# Tuning a minibinder against a Fur family regulator

The target is the peroxide stress response regulator from Bacillaceae, a Fur family transcriptional regulator.

Target sequence: MANHHRLQKGFEVLKKSGIRITPQRLAILEYMATAESHPTVGEIYKDLQGVLPSLTTATIYSNLKCFKKYNLINELSFGEVCSRFEWTTSFHYHIRCEFCGKIVDFYYPKLMEVEEFANIRTGFNVSHHFFEVKGICPKCQ

Starting binder sequence: SIRARIYNIMLKAVKSLVERLGEDAKNFVLTVTLRVDNLRYTLVYDVKKDTAEFEVKELTEEEINQ

Predicted complex (target, then binder):
């Protein structure tokens, strides 16, 4: 199901930033705005080949880095070789199935206290943390 | 201590998740990872037993820069 609010916001952000919206960039933007999953570049490539047969994984990754730069998407690295990506929404964490790799969003208040403790311990201006829950989903049990 | 406080923060978060999952999670063993700066905190929570094992590891530069 398409989310026109997300897509319109993405359109406005890119235009305001002086970024040309080519057909390939638009297709990738729309894919990410409507995705309810956490796709890899390979999954995006597979899903878009029927629409844009000349699209490469390199082009997809380049566009995702652009979208990340302008805070439209987040890159998720769960210790895997390939990153996963998601549209930027209200703050949340993730649960990942160790067997099948399924990712589910977990909405929980940002753990600001852990960044404060790290600042106290090191003197660093701590900018972020990573919090992840892993298990085996019901389907893989 | 800071270690104990982070343990309680991670445990509270995972228990909130388990409560939300309800009966589907009653037999889960969950590995909870928090990484902040060069420290990785790992909590392994057994829902059925209501027990947790907790460890802290200082990451090397290679591990940080993955």

Every structure and binding effect described here is computed, not measured.

## Trial 1: I6A

Q: I6, in the binder's helix, rests against target F117. Does I6A bring about stronger binding than the starting design, our first baseline?

A: No, predicted binding weakens greatly. The variant has no reliable bound pose, perhaps because alanine leaves too little hydrophobic surface to cover the aromatic ring.

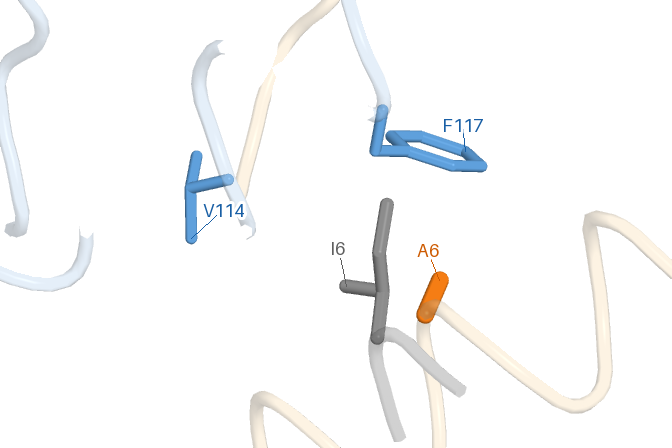
I6A near target V114 and F117, with the old side chain gray, the new one orange and target residues blue. The close-ups each come from a single predicted structure, whose polar contacts are dashed; the discussion ignores those that don't recur across predictions.

## Trial 2: D37A

Q: Binder loop residue D37 only grazes target A118, T122 and F124. What would you expect from D37A?

A: Expect much stronger binding; this becomes the baseline. Binder A37 and N38 now meet target F124. Binder I6 gains target V114 and binder I9 gains target F117, while binder R35 stops packing against target F130. Removing a charge probably lets the loop settle against a hydrophobic patch.

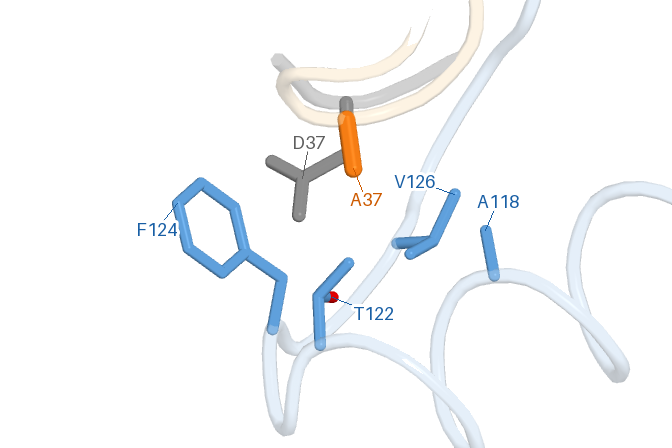
D37A with target A118, T122, F124 and V126.

## Trial 3: L30M+L34P+N38G

Q: On the binder's first strand, L30 touches target V133, and L34 touches target V114, H129 and F131. Loop residue N38 meets target F124. Should I expect L30M+L34P+N38G to boost binding?

A: No, expect a steep decline, with no dependable pose. Proline may disrupt the strand's pairing with the target, but the three swaps cannot be judged separately.

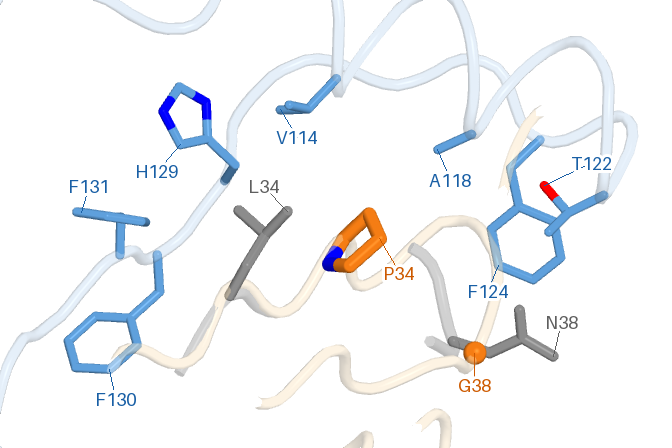
L34P and N38G overlaid on the baseline pose, near target V114, F124, H129 and F131.

## Trial 4: L30I

Q: Binder L30 lies against target V133. Is L30I worth synthesizing if my goal is tighter binding?

A: No, it is predicted to bind far worse. I30 only brushes target V133 and K134, although binder R35 regains its packing with target F130. Isoleucine branches closer to the backbone, which may keep it from filling leucine's space.

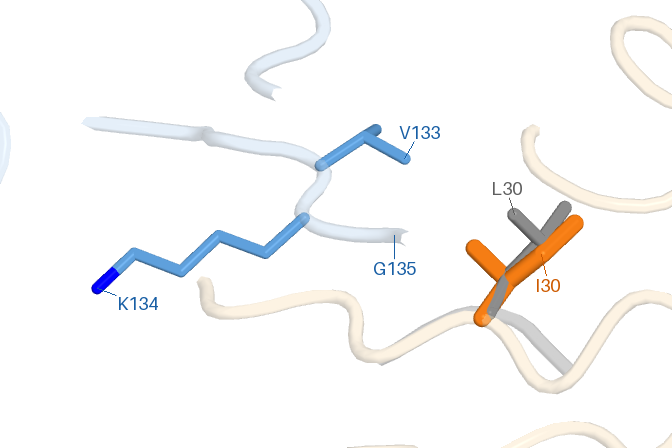
L30I beside target V133, K134 and G135.

## Trial 5: K12H+V36G+Y41R

Q: The binder's helical K12 skims target Y108, its first-strand V36 sits against target E115, A118 and H129, and its second-strand Y41 grazes target R121. Does K12H+V36G+Y41R strengthen binding?

A: No, computed binding weakens sharply, and no convincing complex emerges. Losing valine's packing is a plausible cause, though the other swaps may contribute.

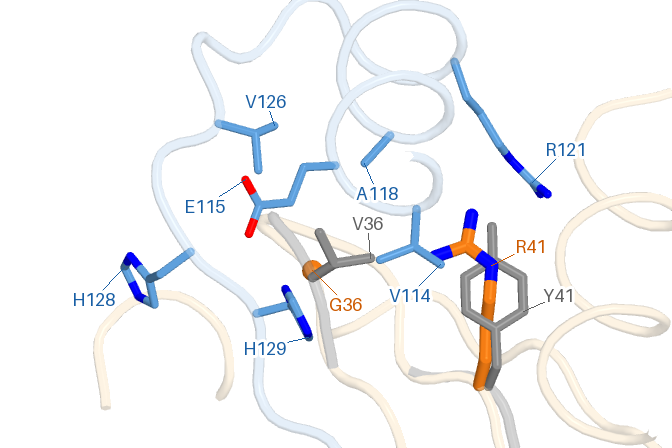
V36G and Y41R overlaid on the baseline pose, near target E115, A118, R121 and H129.

## Trial 6: I6Q

Q: In the baseline, binder I6 touches target V114 and F117. What would you expect from I6Q?

A: Expect weaker binding. Glutamine reaches the same two residues, but its polar amide probably suits them less well. Together with I6A, this suggests that both size and hydrophobicity matter here.

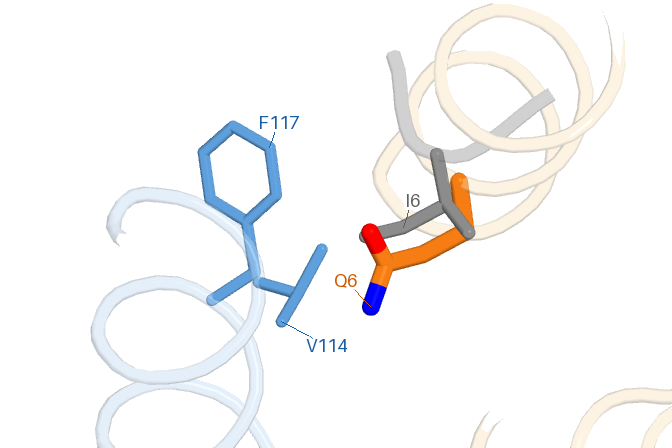
I6Q beside target V114 and F117.

## Trial 7: F28M

Q: F28, in the loop before the binder's first strand, contacts target P138 and Q141. Should I expect F28M to boost binding?

A: Yes, a boost is predicted, and F28M joins the baseline. M28 keeps target P138 and loses Q141, while binder D24 also reaches that proline. Flexible methionine may fit this edge more easily than a rigid ring.

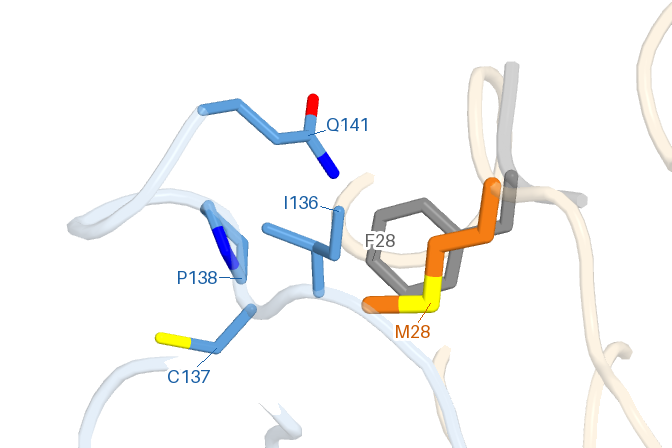
F28M with target I136, C137, P138 and Q141.

## Trial 8: V36W

Q: Binder V36 nestles among target E115, A118 and H129. Is V36W worth synthesizing for tighter binding?

A: No, its modelled binding is far worse, and the binder cannot be placed with confidence. Tryptophan is probably too bulky for a site that accommodates valine.

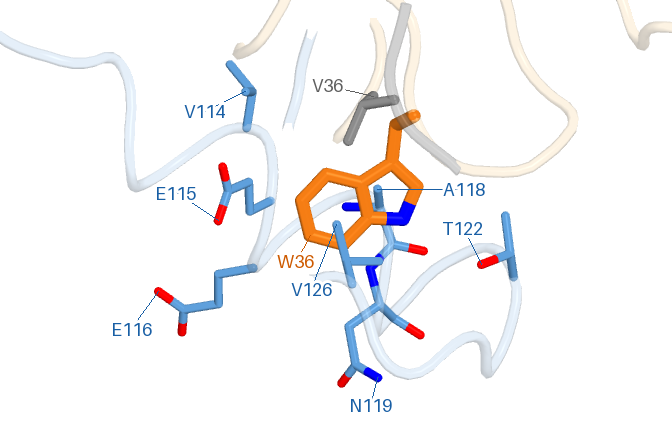
V36W overlaid on the baseline pose, near target V114, E115, A118 and T122.

## Trial 9: T31Y

Q: T31, on the binder's first strand, forms a backbone-to-backbone hydrogen bond with target K134. Does T31Y bring about stronger binding?

A: No, predicted binding roughly matches the baseline, so T31 stays. Tyrosine keeps the same bond. Because only backbone atoms form it, the side chain may matter little.

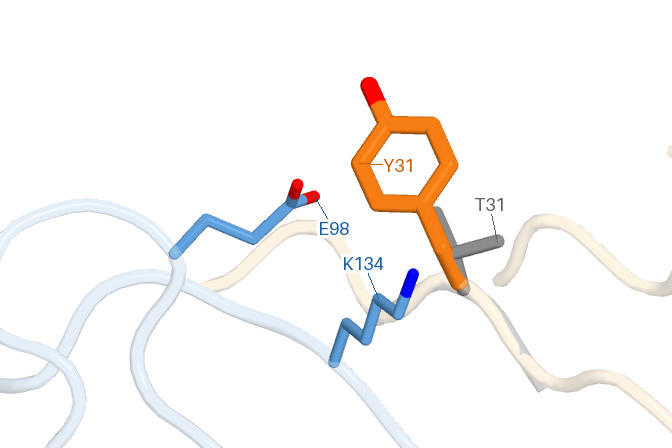
T31Y near target E98 and K134.

## Trial 10: L34W

Q: Binder L34 fits against target V114, H129 and F131. What would you expect if L34W were applied?

A: Expect much weaker binding, with no trustworthy pose. Leucine probably fills this space already, leaving little room for a double ring.

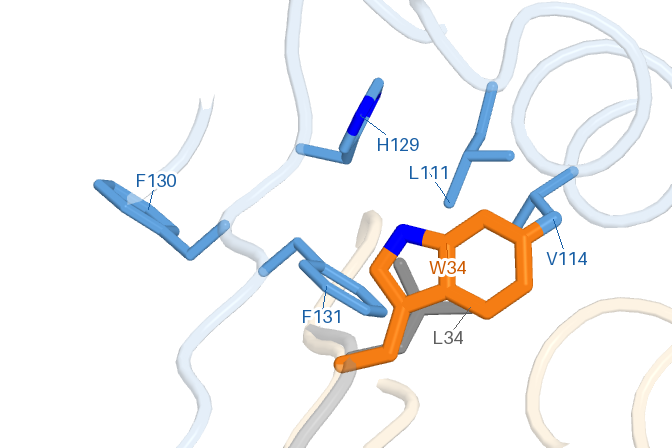
L34W among target L111, V114, H129, F130 and F131.

## Trial 11: R20Q+V32A+T33I

Q: R20, in the binder's helix, hydrogen-bonds to the backbone of target Y107. On the binder's first strand, V32 touches target F131 and V133, and T33 pairs backbones with target E132. Should I expect R20Q+V32A+T33I to boost binding?

A: Yes, expect a boost; all three swaps enter the baseline. Q20 bonds to the backbones of target D105 and Y107 and leans on F106. A32 retains only target F131, while I33 keeps the backbone bond and adds packing against target K134. Binder M10 and A13 also gain contact with target F131. The smaller alanine may let the helix approach, and glutamine's amide can both donate and accept hydrogen bonds, but no single swap can take the credit.

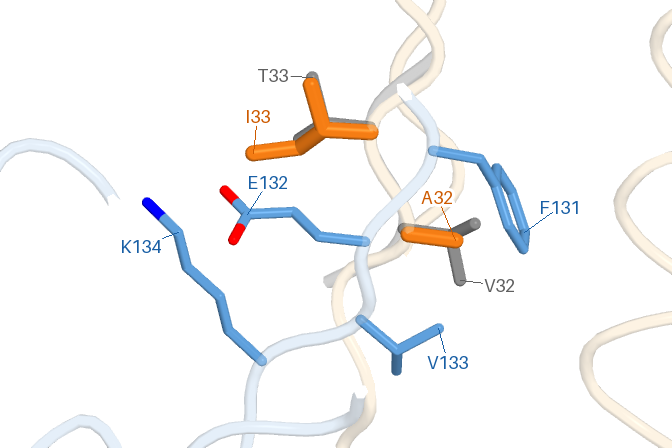
T33I and V32A with target F131, E132, V133 and K134.

## Trial 12: L17E+A32V+R35L

Q: L17, in the binder's helix, contacts target I95, F106 and V133. Binder A32 touches target F131, and first-strand R35 both packs and pairs backbones with target F130. Is L17E+A32V+R35L worth synthesizing?

A: No, it is predicted to bind worse. E17 loses target V133, V32 regains it, and L35 keeps arginine's contacts. Binder M10 loses target F131. A charge in a hydrophobic patch may be costly, as may the restored valine's bulk, but this trial cannot separate them.

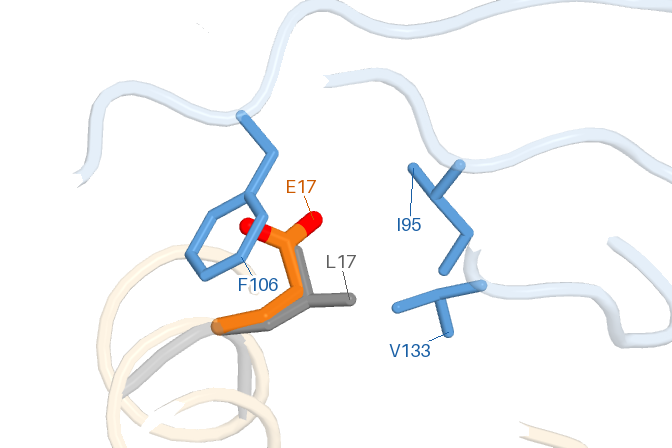
L17E beside target I95, F106 and V133.

## Trial 13: K12P

Q: Binder K12 makes only glancing contact with target Y108. Does K12P bring about stronger binding than the baseline?

A: No, predicted binding falls drastically, with no clear bound arrangement. Proline lacks the backbone NH that a helix needs, so it probably distorts the helix that positions many contacting residues.

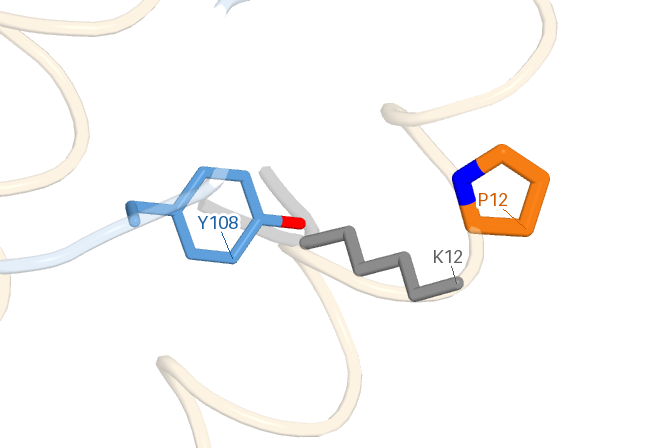
K12P overlaid on the baseline pose, near target Y108.

## Trial 14: L17R

Q: Binder L17 sits against target I95, F106 and V133. What would you expect from L17R alone?

A: Expect weaker binding. R17 keeps target I95 and F106 but loses V133, and binder D24 loses target P138. Variants with either charge here fare worse, suggesting that the patch prefers a nonpolar partner.

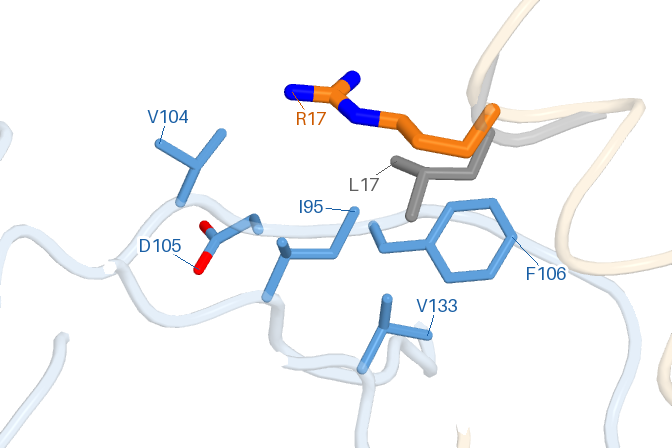
L17R with target I95, V104, D105, F106 and V133.

## Trial 15: V36L

Q: Binder V36 still contacts target E115, A118 and H129. Should I expect V36L, which adds just one carbon, to boost binding?

A: No, expect a large decline and no credible pose. Alongside the tryptophan and glycine variants, this suggests that the site needs valine's particular size and shape. Its branching near the backbone may also favor the strand.

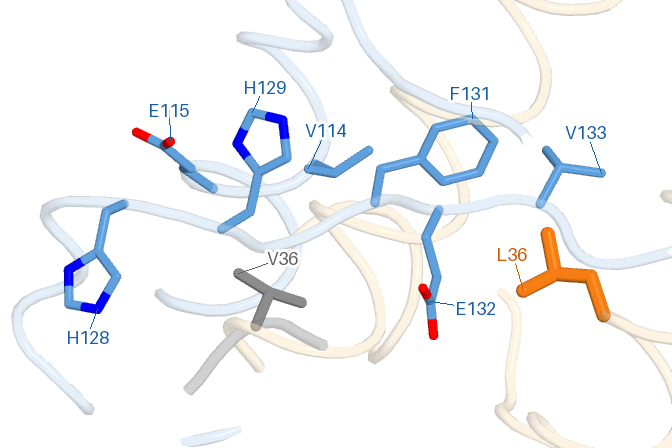
V36L overlaid on the baseline pose, near target V114, E115, H129 and F131.

## Trial 16: S16W

Q: S16, in the binder's helix, lies against target Y108. Is S16W worth synthesizing if I want tighter binding?

A: No, computed binding is far worse, and the binder's placement becomes uncertain. Aromatic rings can stack, but the gap that holds serine is probably too narrow for tryptophan.

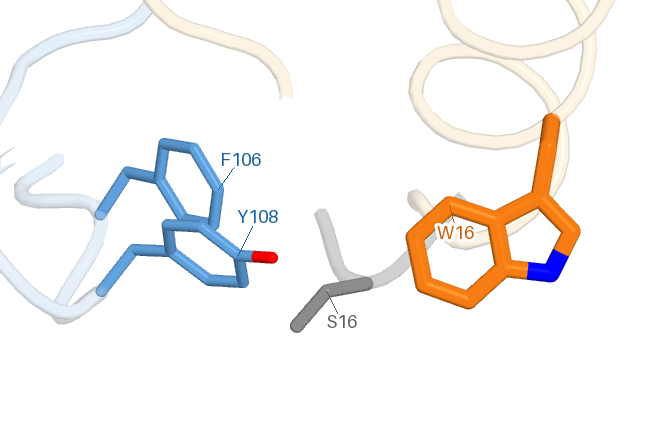
S16W overlaid on the baseline pose, near target F106 and Y108.

## What this target wants from a binder

The best design comes from trial 11. It carries R20Q+F28M+V32A+T33I+D37A and is predicted to bind far better than the start, with a confidently modelled interface.

Final binder sequence: SIRARIYNIMLKAVKSLVEQLGEDAKNMVLTAILRVANLRYTLVYDVKKDTAEFEVKELTEEEINQ

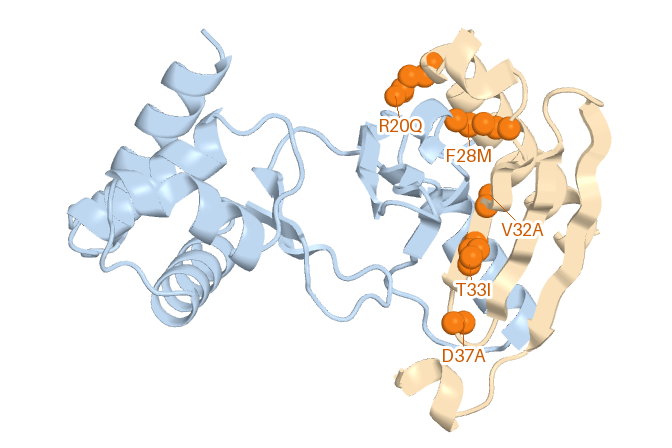
The final complex, with the target pale blue, the binder pale orange and side chains that differ from the start as orange spheres.

The predictions favor a binder strand whose backbone pairs at positions 31, 33 and 35 with target K134, E132 and F130. Along it, they favor closely fitted hydrophobic side chains: L30 against target V133, L34 against target V114, H129 and F131, and V36 against target E115, A118 and H129.

On the binder's helix, they favor isoleucine at 6 for target V114 and F117, a small residue at 16 beside target Y108, and leucine at 17 for target I95, F106 and V133. In the loops, methionine at 28 suits target P138, and alanine at 37 suits target F124. Binder Q20, A32 and I33 are supported only as a group.

The predictions argue against charge at binder positions 17 and 37, a small or polar residue at 6, tryptophan at 16, 34 or 36, and proline within the helix or, less certainly, the pairing strand. Even swaps as conservative as L30I and V36L carry large predicted costs, so shape appears to matter as well as hydrophobicity.